The target is a sugar ABC transporter substrate-binding protein from Amycolatopsis.

Target sequence: MLQAQGPTFLPLTADAAARIGASTVLSRAAEADETANACWTSLLAGCSSAARWGLDTRLRRLSEATSVYVGTRWWFSEGSAHRRRVANAQTCIEEAVTEGDGQEFAKAFMGYDHAMACAVVAAGQGHDRHRRS

Starting minibinder: MDLMEWIDTFFEITEAIAEAAKKKDKGKLEKATAKFNEFDSENGARPSSESLQKLLEAMKKLVA

Here is the predicted structure of the unmutated complex.
């Protein structure tokens, strides 16, 4: 059986999304992970990265799915620190691609994964609107 | 260990691994890998544990 090529860059987001049933977030994370692997492989090979053309789209779709899951109001209010960390990490990913630095790419992606996973979990655990008596 | 604590700990370990690999510091890489193995064994298997093992292997190749 063939495994997915290379390492997984969004393991925390995928695990969190699966556990709480955020199926669209999980799907978008899988798509972004495939593109991240292709991009990282190209960076390590020193090649111009055609996969880079799709990575920003895949990360945008993941962020959009996440904002729908957690709620847009929360995303721009109580979750705004999470939203900003995701945006900052994405900037770091883009900088690593520009510099051709595969190790910085992986490090920045770990920060992105952490920020996204925390947002998904925080919204799900601290957000129980059916807790009233 | 609740899910948020697990996520934070997992991230700290993977960040240490990435930093050690970037600096090509085999000693720190071995230390961070040992932390991962201890964390993984104490907290049971999760889907993300296999993913982290694959990332560790890739980062070790960059140091070697």
């Amino acid at each position: 059986m063939l495994q997915a090529q290379g390492p997984t860059f969004l393991p925390l987001t995928a695990d969190a999304a699966a556990r709480i049933g955020a199926s669209t977030v999980l799907s978008r994370a899988a798509e972004a992970d495939e593109t991240a692997n292709a991009c990282w492989t190209s960076l390590l090979a020193g090649c111009s990265s055609a996969a880079r053309w799709g990575l920003d789209t895949r990360l945008r779709r993941l962020s959009e799915a996440t904002s729908v899951y957690v709620g847009t109001r929360w995303w721009f209010s109580e979750g705004s620190a999470h939203r900003r960390r995701v945006a900052n990490a994405q900037t770091c990913i883009e900088e690593a691609v520009t510099e051709g630095d595969g190790q910085e790419f992986a490090k920045a992606f770990m920060g992105y994964d952490h920020a996204m996973a925390c947002a998904v979990v925080a919204a799900g655990q601290g957000h129980d609107r059916h807790r009233r008596s | 260990m609740d899910l948020m604590e697990w996520i934070d700990t997992f991230f700290e370990i993977t960040e240490a691994i990435a930093e050690a690999a970037k600096k090509k510091d085999k000693g720190k890489l071995e230390k961070a890998t040992a932390k991962f193995n201890e964390f993984d064994s104490e907290n049971g298997a999760r889907p993300s544990s296999e993913s982290l093992q694959k990332l560790l292997e890739a980062m070790k190749k960059l140091v070697a």

However plausible, the structures and binding effects described here are computed, not measured.

## Step 1

What do the binder mutations p.Met4Val, p.Arg46Trp, p.Lys54Phe and p.Ala58Ile do? Met4 touches target Cys118, Val121 and Ala122, and Arg46 lies near target Arg19. Lys54 grazes target Gly6 and Pro7, while Ala58 meets target Pro7 and Trp40.

Result: Predicted binding is reduced, so the starting design remains the current lead. No reliable pose emerges to explain why.

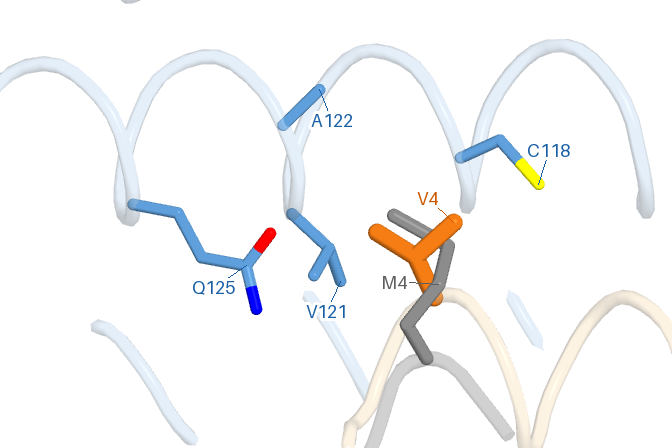
Binder p.Met4Val, with the old side chain gray, the new one orange, and target Cys118, Val121 and Ala122 blue. Each close-up shows one of several predicted models, with close polar atoms joined by dashes; the text goes by what most predictions agree on, which may be fewer bonds.

## Step 2

How do p.Met4Leu, p.Ile7Leu, p.Glu15Ile and p.Ser48Ala fare? In helix 1, Met4 and Ile7 share target Val121, and Glu15 skims target Met110. In helix 3, Ser48 meets target Pro11 and Asp15.

Result: Predicted binding is improved, and all four are kept. Leu7 adds target Cys118 and a backbone hydrogen bond with target His114, while Ile15 rests against target Lys107 and Met110. Broader nonpolar contact may explain the shared gain.

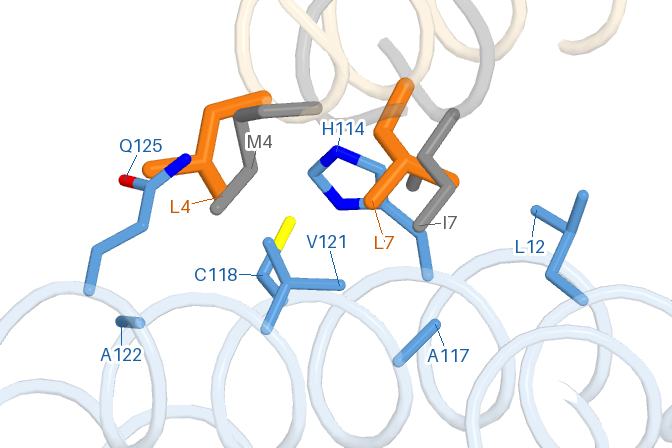
Binder p.Ile7Leu and p.Met4Leu beside target Leu12, His114, Cys118 and Val121.

## Step 3

What about p.Ser41Lys in helix 2 and p.Ala64Gln at the chain's end? Neither original residue consistently touches the target.

Result: The pair is predicted to improve binding and is carried forward. Neither replacement makes lasting contact either. Binder Met59 gains target Gln103, but the contacts offer no clear explanation.

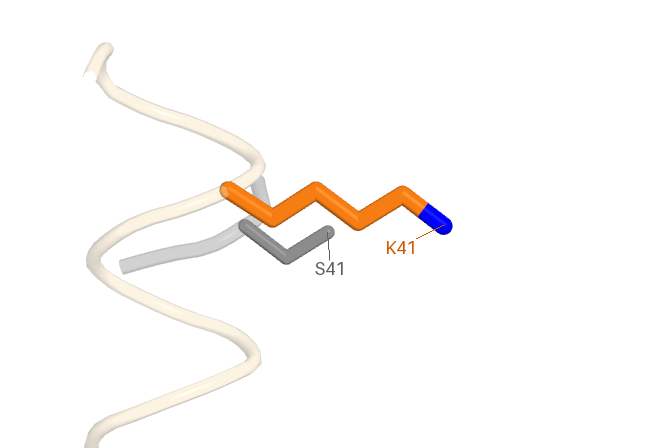
Binder p.Ser41Lys, with no target residue nearby.

## Step 4

What follows from p.Leu3Val, p.Ala48Met and p.Leu55Glu? Leu3 touches target Val121, Ala48 touches target Pro11, and Leu55, in helix 3, lies against target Phe9, Trp40 and Met110.

Result: Predicted binding is reduced, and the current lead stays. Val3 keeps its partner and Met48 shifts to target Leu12 and Asp15, but Glu55 makes only faint contacts. A carboxylate probably suits this hydrophobic patch poorly.

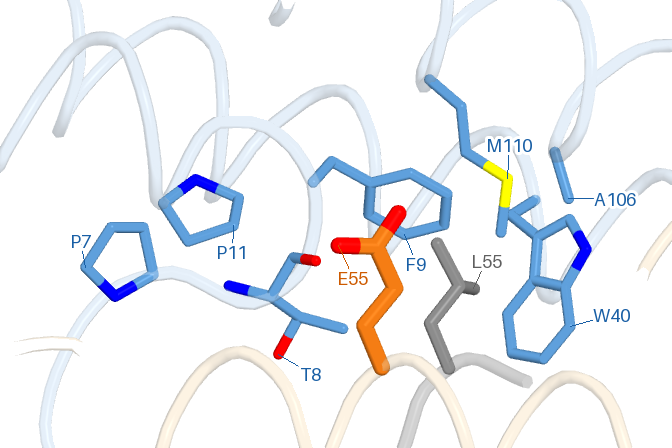
Binder p.Leu55Glu beside target Phe9, Trp40 and Met110.

## Step 5

What do p.Ser51Gln and p.Val63Ala do in helix 3? Ser51 touches target Pro11, and Val63 grazes target Gln103.

Result: Both join the current lead, as predicted binding is improved. Their partners are unchanged, so contacts do not explain it. Glutamine and alanine generally favor helices more than the residues they replace, which might contribute.

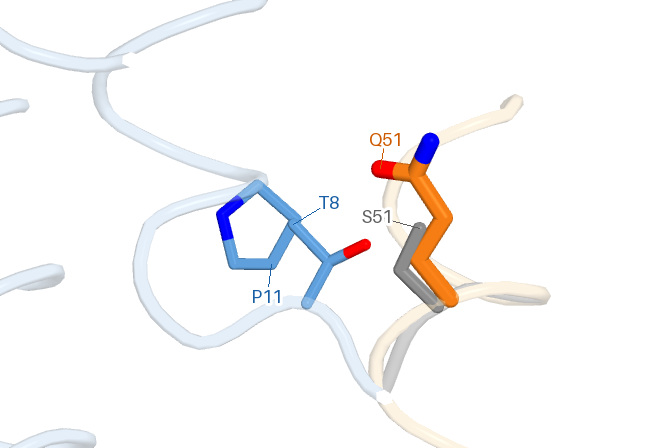
Binder p.Ser51Gln with target Thr8 and Pro11.

## Step 6

How do p.Leu7Ile, p.Ile15Val, p.Ala18Val and p.Leu55Asn fare? Leu7 contacts target Leu12, His114, Ala117, Cys118 and Val121. Ile15 and Ala18 share target Met110, and Leu55 meets target Phe9 and Trp40.

Result: Predicted binding is greatly reduced, and all are dropped. Ile7 retains only target Ala117 and Val121, Val15 loosens, and Asn55 leaves both aromatic partners. Lost hydrophobic contact on both helices is the likely cause.

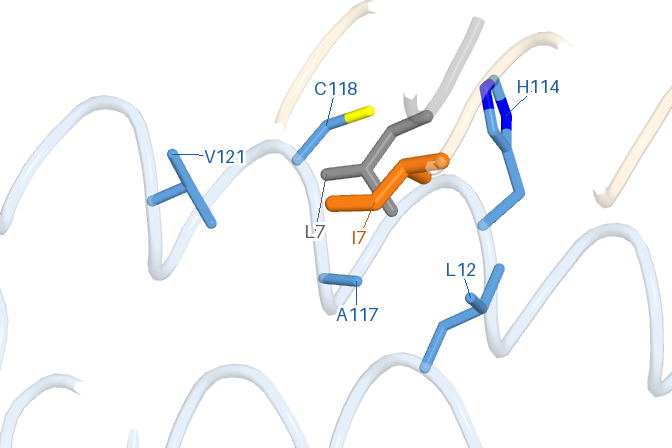
Binder p.Leu7Ile with target Leu12, Ala117, Cys118 and Val121.

## Step 7

What happens with p.Leu7Phe, p.Phe10Met, p.Phe11Leu and p.Arg46Tyr? Leu7 and Phe10 share target Leu12, Phe11 covers target Met110, Gly111 and His114, and loop residue Arg46 forms a salt bridge with target Asp15.

Result: The set is predicted to impair binding and is discarded. Phe7 lacks the backbone hydrogen bond, Met10 disengages, Leu11 loses target Gly111, and Tyr46 trades the salt bridge for a hydrogen bond. Any of these could contribute.

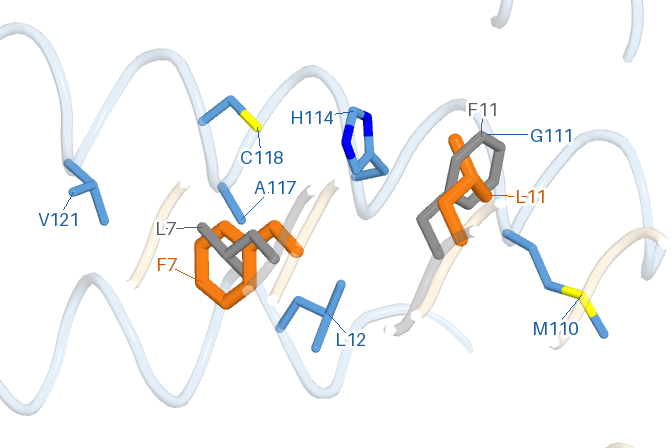
Binder p.Leu7Phe and p.Phe11Leu with target Leu12, Met110, Gly111 and His114.

## Step 8

What about p.Leu7Met with p.Phe11Tyr? Both original residues contact target His114, and Leu7 also reaches target Leu12.

Result: Predicted binding is reduced, and neither is kept. Tyr11 preserves the old ring's partners, whereas Met7 loses target Leu12 and the backbone hydrogen bond, making methionine the likelier cause.

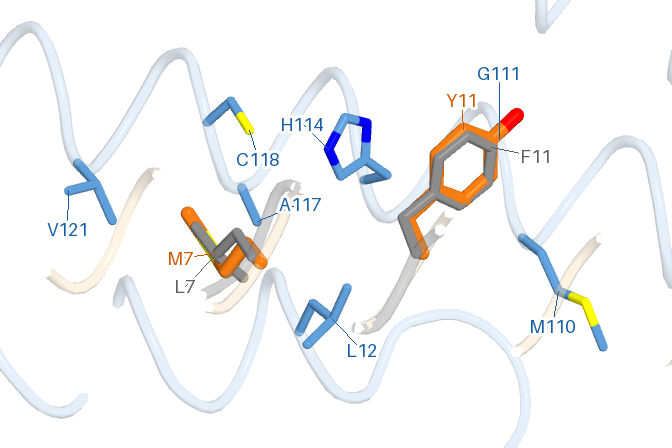
Binder p.Leu7Met and p.Phe11Tyr with target Leu12, Met110 and His114.

## Step 9

How does p.Phe11Tyr fare alongside p.Phe10Ile? Phe10 touches target Leu12, and Phe11 spans target Met110, Gly111 and His114.

Result: This pairing is predicted to improve binding and becomes the current lead. Both positions keep their partners. Binder Leu52 gains target Pro11 and binder Met59 gains target Met110, though other contacts fade, including Leu7's hydrogen bond. Subtle repacking may be responsible.

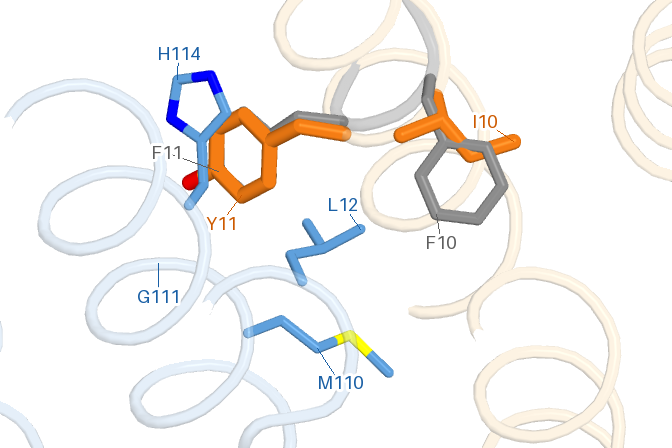
Binder p.Phe11Tyr and p.Phe10Ile with target Leu12, Met110, Gly111 and His114.

## Step 10

What do p.Leu55Ala and p.Ala63Pro do? Leu55 sits among target Thr8, Phe9, Trp40 and Met110, while Ala63 brushes target Gln103.

Result: Predicted binding is sharply reduced, so both are rejected. The pose shifts, and Ala55 only skims target Ala106 and Met110. Alanine probably leaves a gap, and proline may disturb the helix end.

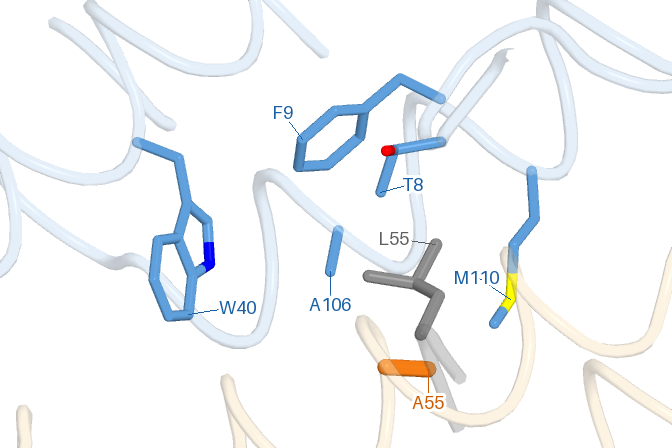
Binder p.Leu55Ala with target Phe9, Trp40 and Met110.

## Step 11

What follows from p.Tyr11Ser and p.Leu52Phe? Tyr11 covers target Met110, Gly111 and His114, and Leu52 touches target Pro11.

Result: They are predicted to impair binding severely and are dropped. Phe52 adds target Leu12, but Ser11 keeps only target His114. Removing the ring likely uncovers the shallow surface around the target's glycine.

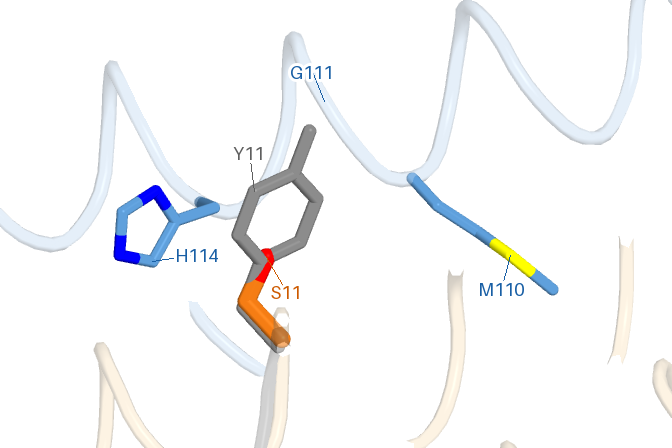
Binder p.Tyr11Ser with target Met110, Gly111 and His114.

## Step 12

What about p.Tyr11Phe with p.Ala48Gly? Tyr11 lies over target Gly111 and its neighbors, while Ala48 meets target Pro11 and Asp15.

Result: The current lead stays, since predicted binding is reduced. Phe11 keeps the same partners, but Gly48 makes little contact and binder Arg46 loses its salt bridge. Glycine may loosen helix 3, though the missing hydroxyl could also matter.

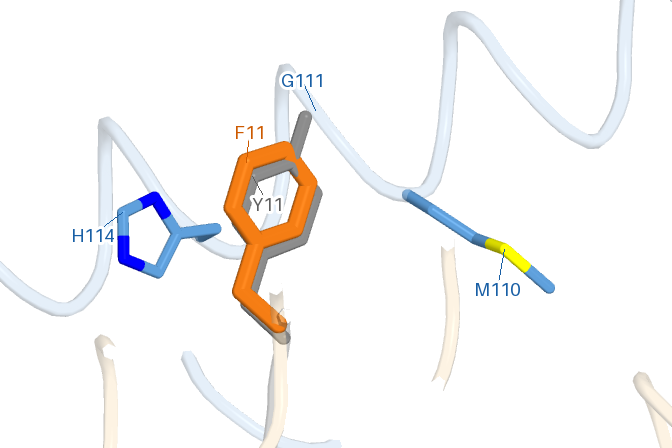
Binder p.Tyr11Phe with target Met110, Gly111 and His114.

## Step 13

How do p.Glu19Tyr and p.Leu55Ile fare? Glu19 forms a salt bridge with target Lys107, and Leu55 occupies the patch around target Trp40.

Result: Predicted binding is reduced, and neither is retained. Ile55 keeps the patch and adds target Ala106, whereas Tyr19 has no lasting partner. The lost charge pair is the likelier explanation.

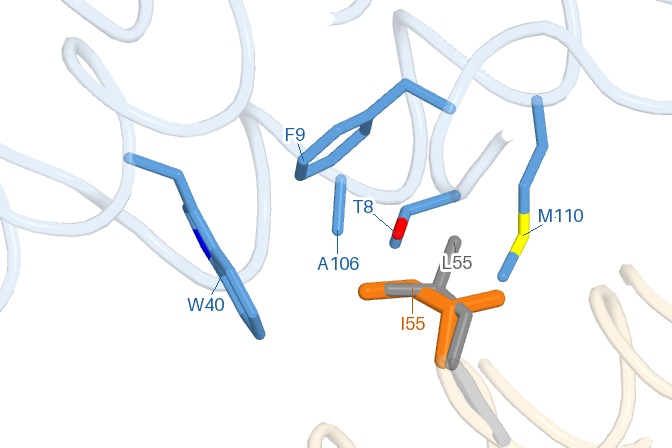
Binder p.Leu55Ile with target Phe9, Trp40, Ala106 and Met110.

## Step 14

What happens with p.Leu4Gln and p.Arg46Gly? Leu4 touches target Cys118, Val121, Ala122 and Gln125. Arg46 pairs with target Asp15, close to the like-charged target Arg19.

Result: The pair is predicted to impair binding and is discarded. Gln4 keeps target Val121 and hydrogen-bonds to the backbone of target Cys118, while Gly46 disengages. The new bond apparently cannot offset the lost packing and salt bridge.

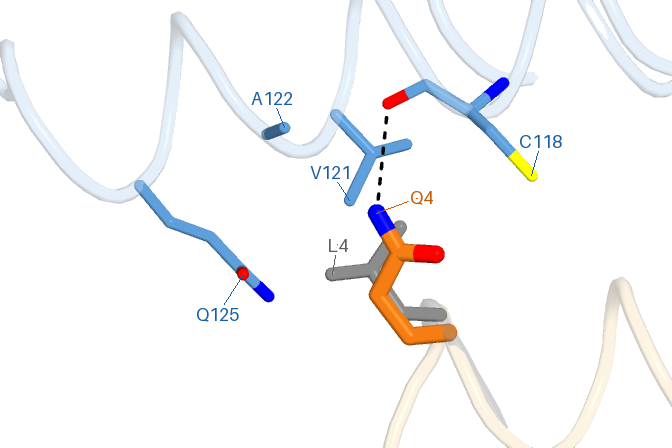
Binder p.Leu4Gln with target Cys118, Val121, Ala122 and Gln125.

## Step 15

What do p.Leu7Asn and p.Leu55Tyr do? Leu7 nestles among target Leu12, Ala117, Cys118 and Val121, and Leu55 among target Thr8, Phe9, Trp40 and Met110.

Result: Predicted binding is greatly reduced, and both are rejected. Asn7 makes only glancing contacts, and Tyr55 loses target Thr8 and Trp40. Asparagine is probably too polar for its site, and tyrosine may be too bulky.

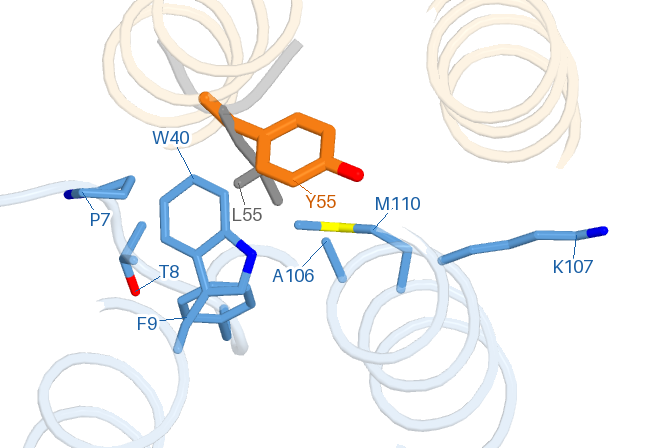
Binder p.Leu55Tyr with target Thr8, Phe9, Trp40 and Met110.

## Step 16

How does p.Tyr11Phe fare with p.Gln51Phe? Tyr11 covers target Met110, Gly111 and His114, and Gln51 touches target Pro7 and Pro11.

Result: They are predicted to impair binding strongly, so the current lead stands. Phe11 holds its partners, but Phe51 switches to target Thr8, Phe9 and Met110. Binder Asp2 and Arg46 lose polar contacts, suggesting that the added bulk unsettles the fit.

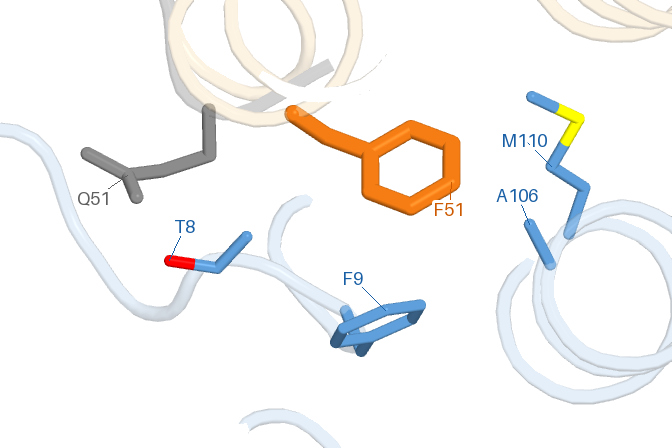
Binder p.Gln51Phe with target Thr8, Phe9 and Met110, the old binder overlaid on the new pose.

## Step 17

What follows from p.Ile10Phe and p.Leu56Ile? Ile10 contacts target Leu12, and Leu56 contacts target Met110.

Result: Predicted binding is sharply reduced, and both are dropped. Phe10 keeps its partner, Ile56 nearly loses its own, and binder Asp2 and Leu4 release target Gln125. The altered shapes may change how the helices sit.

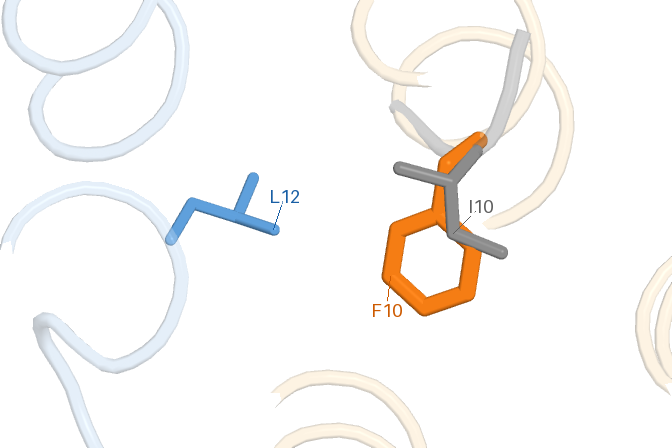
Binder p.Ile10Phe with target Leu12.

## Step 18

What about p.Thr14Ser, p.Met59Leu and p.Leu62Ile? Thr14 grazes target Met110, Met59 meets target Ala106 and Met110, and Leu62 touches target Trp40, Leu44 and Gln103.

Result: Predicted binding is improved, and all three are kept. Leu59 now lies against target Gln103 and Ala106, while Ser14 and Ile62 retain their partners. A better fit along helix 3 is plausible, but no mutation is isolated.

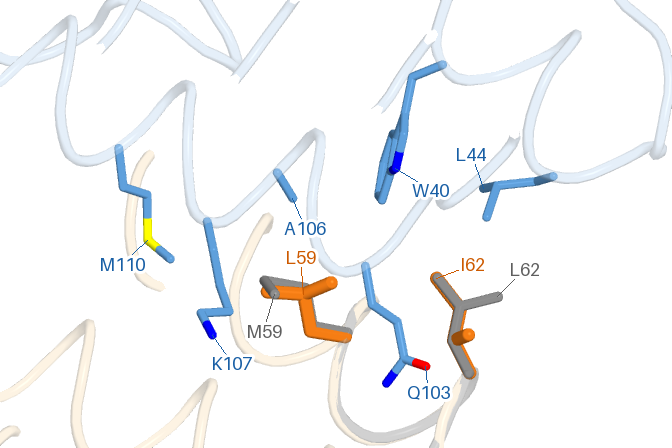
Binder p.Met59Leu and p.Leu62Ile with target Trp40, Leu44, Gln103 and Ala106.

## What does this target want?

The best design overall, predicted to bind far better than the start: MDLLEWLDTIYEISIAIAEAAKKKDKGKLEKATAKFNEFDKENGARPASEQLQKLLEALKKIAQ

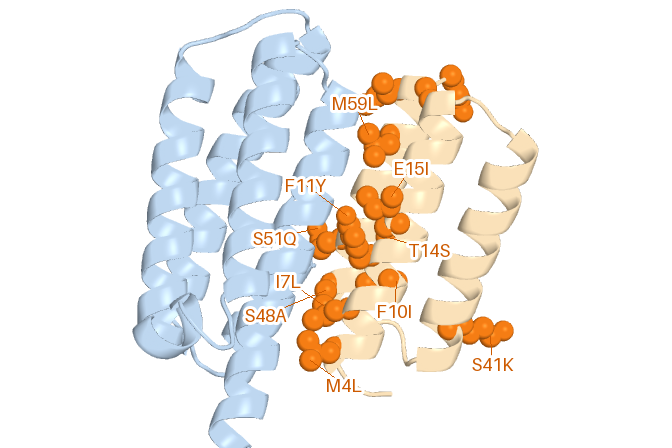
The final complex, with the target pale blue, the binder pale orange and side chains changed from the start as orange spheres.

The predictions favor a closely fitted hydrophobic face on binder helices 1 and 3, although each preference is inferred from combined mutations. On helix 1, they favor leucines at 4 and 7 against target Cys118 and Val121, isoleucine at 10 beside target Leu12, and an aromatic ring at 11, probably tyrosine, over target Met110, Gly111 and His114. On helix 3, they favor leucine at 55 against target Phe9 and Trp40, leucine at 56 against target Met110, and aliphatic side chains at 59 and 62 near target Gln103.

Around that face, they favor keeping polar pairs: binder Glu19 with target Lys107, binder Lys22 with target Asp101 and Glu104, binder Asp8 with target His114, and binder Asp2 with target Gln125.

Predicted binding is reduced in designs with polar residues at binder positions 4, 7 or 55, small ones at 11 or 55, aromatic rings at 7, 51 or 55, or glycine at 46 or 48, so these are best avoided.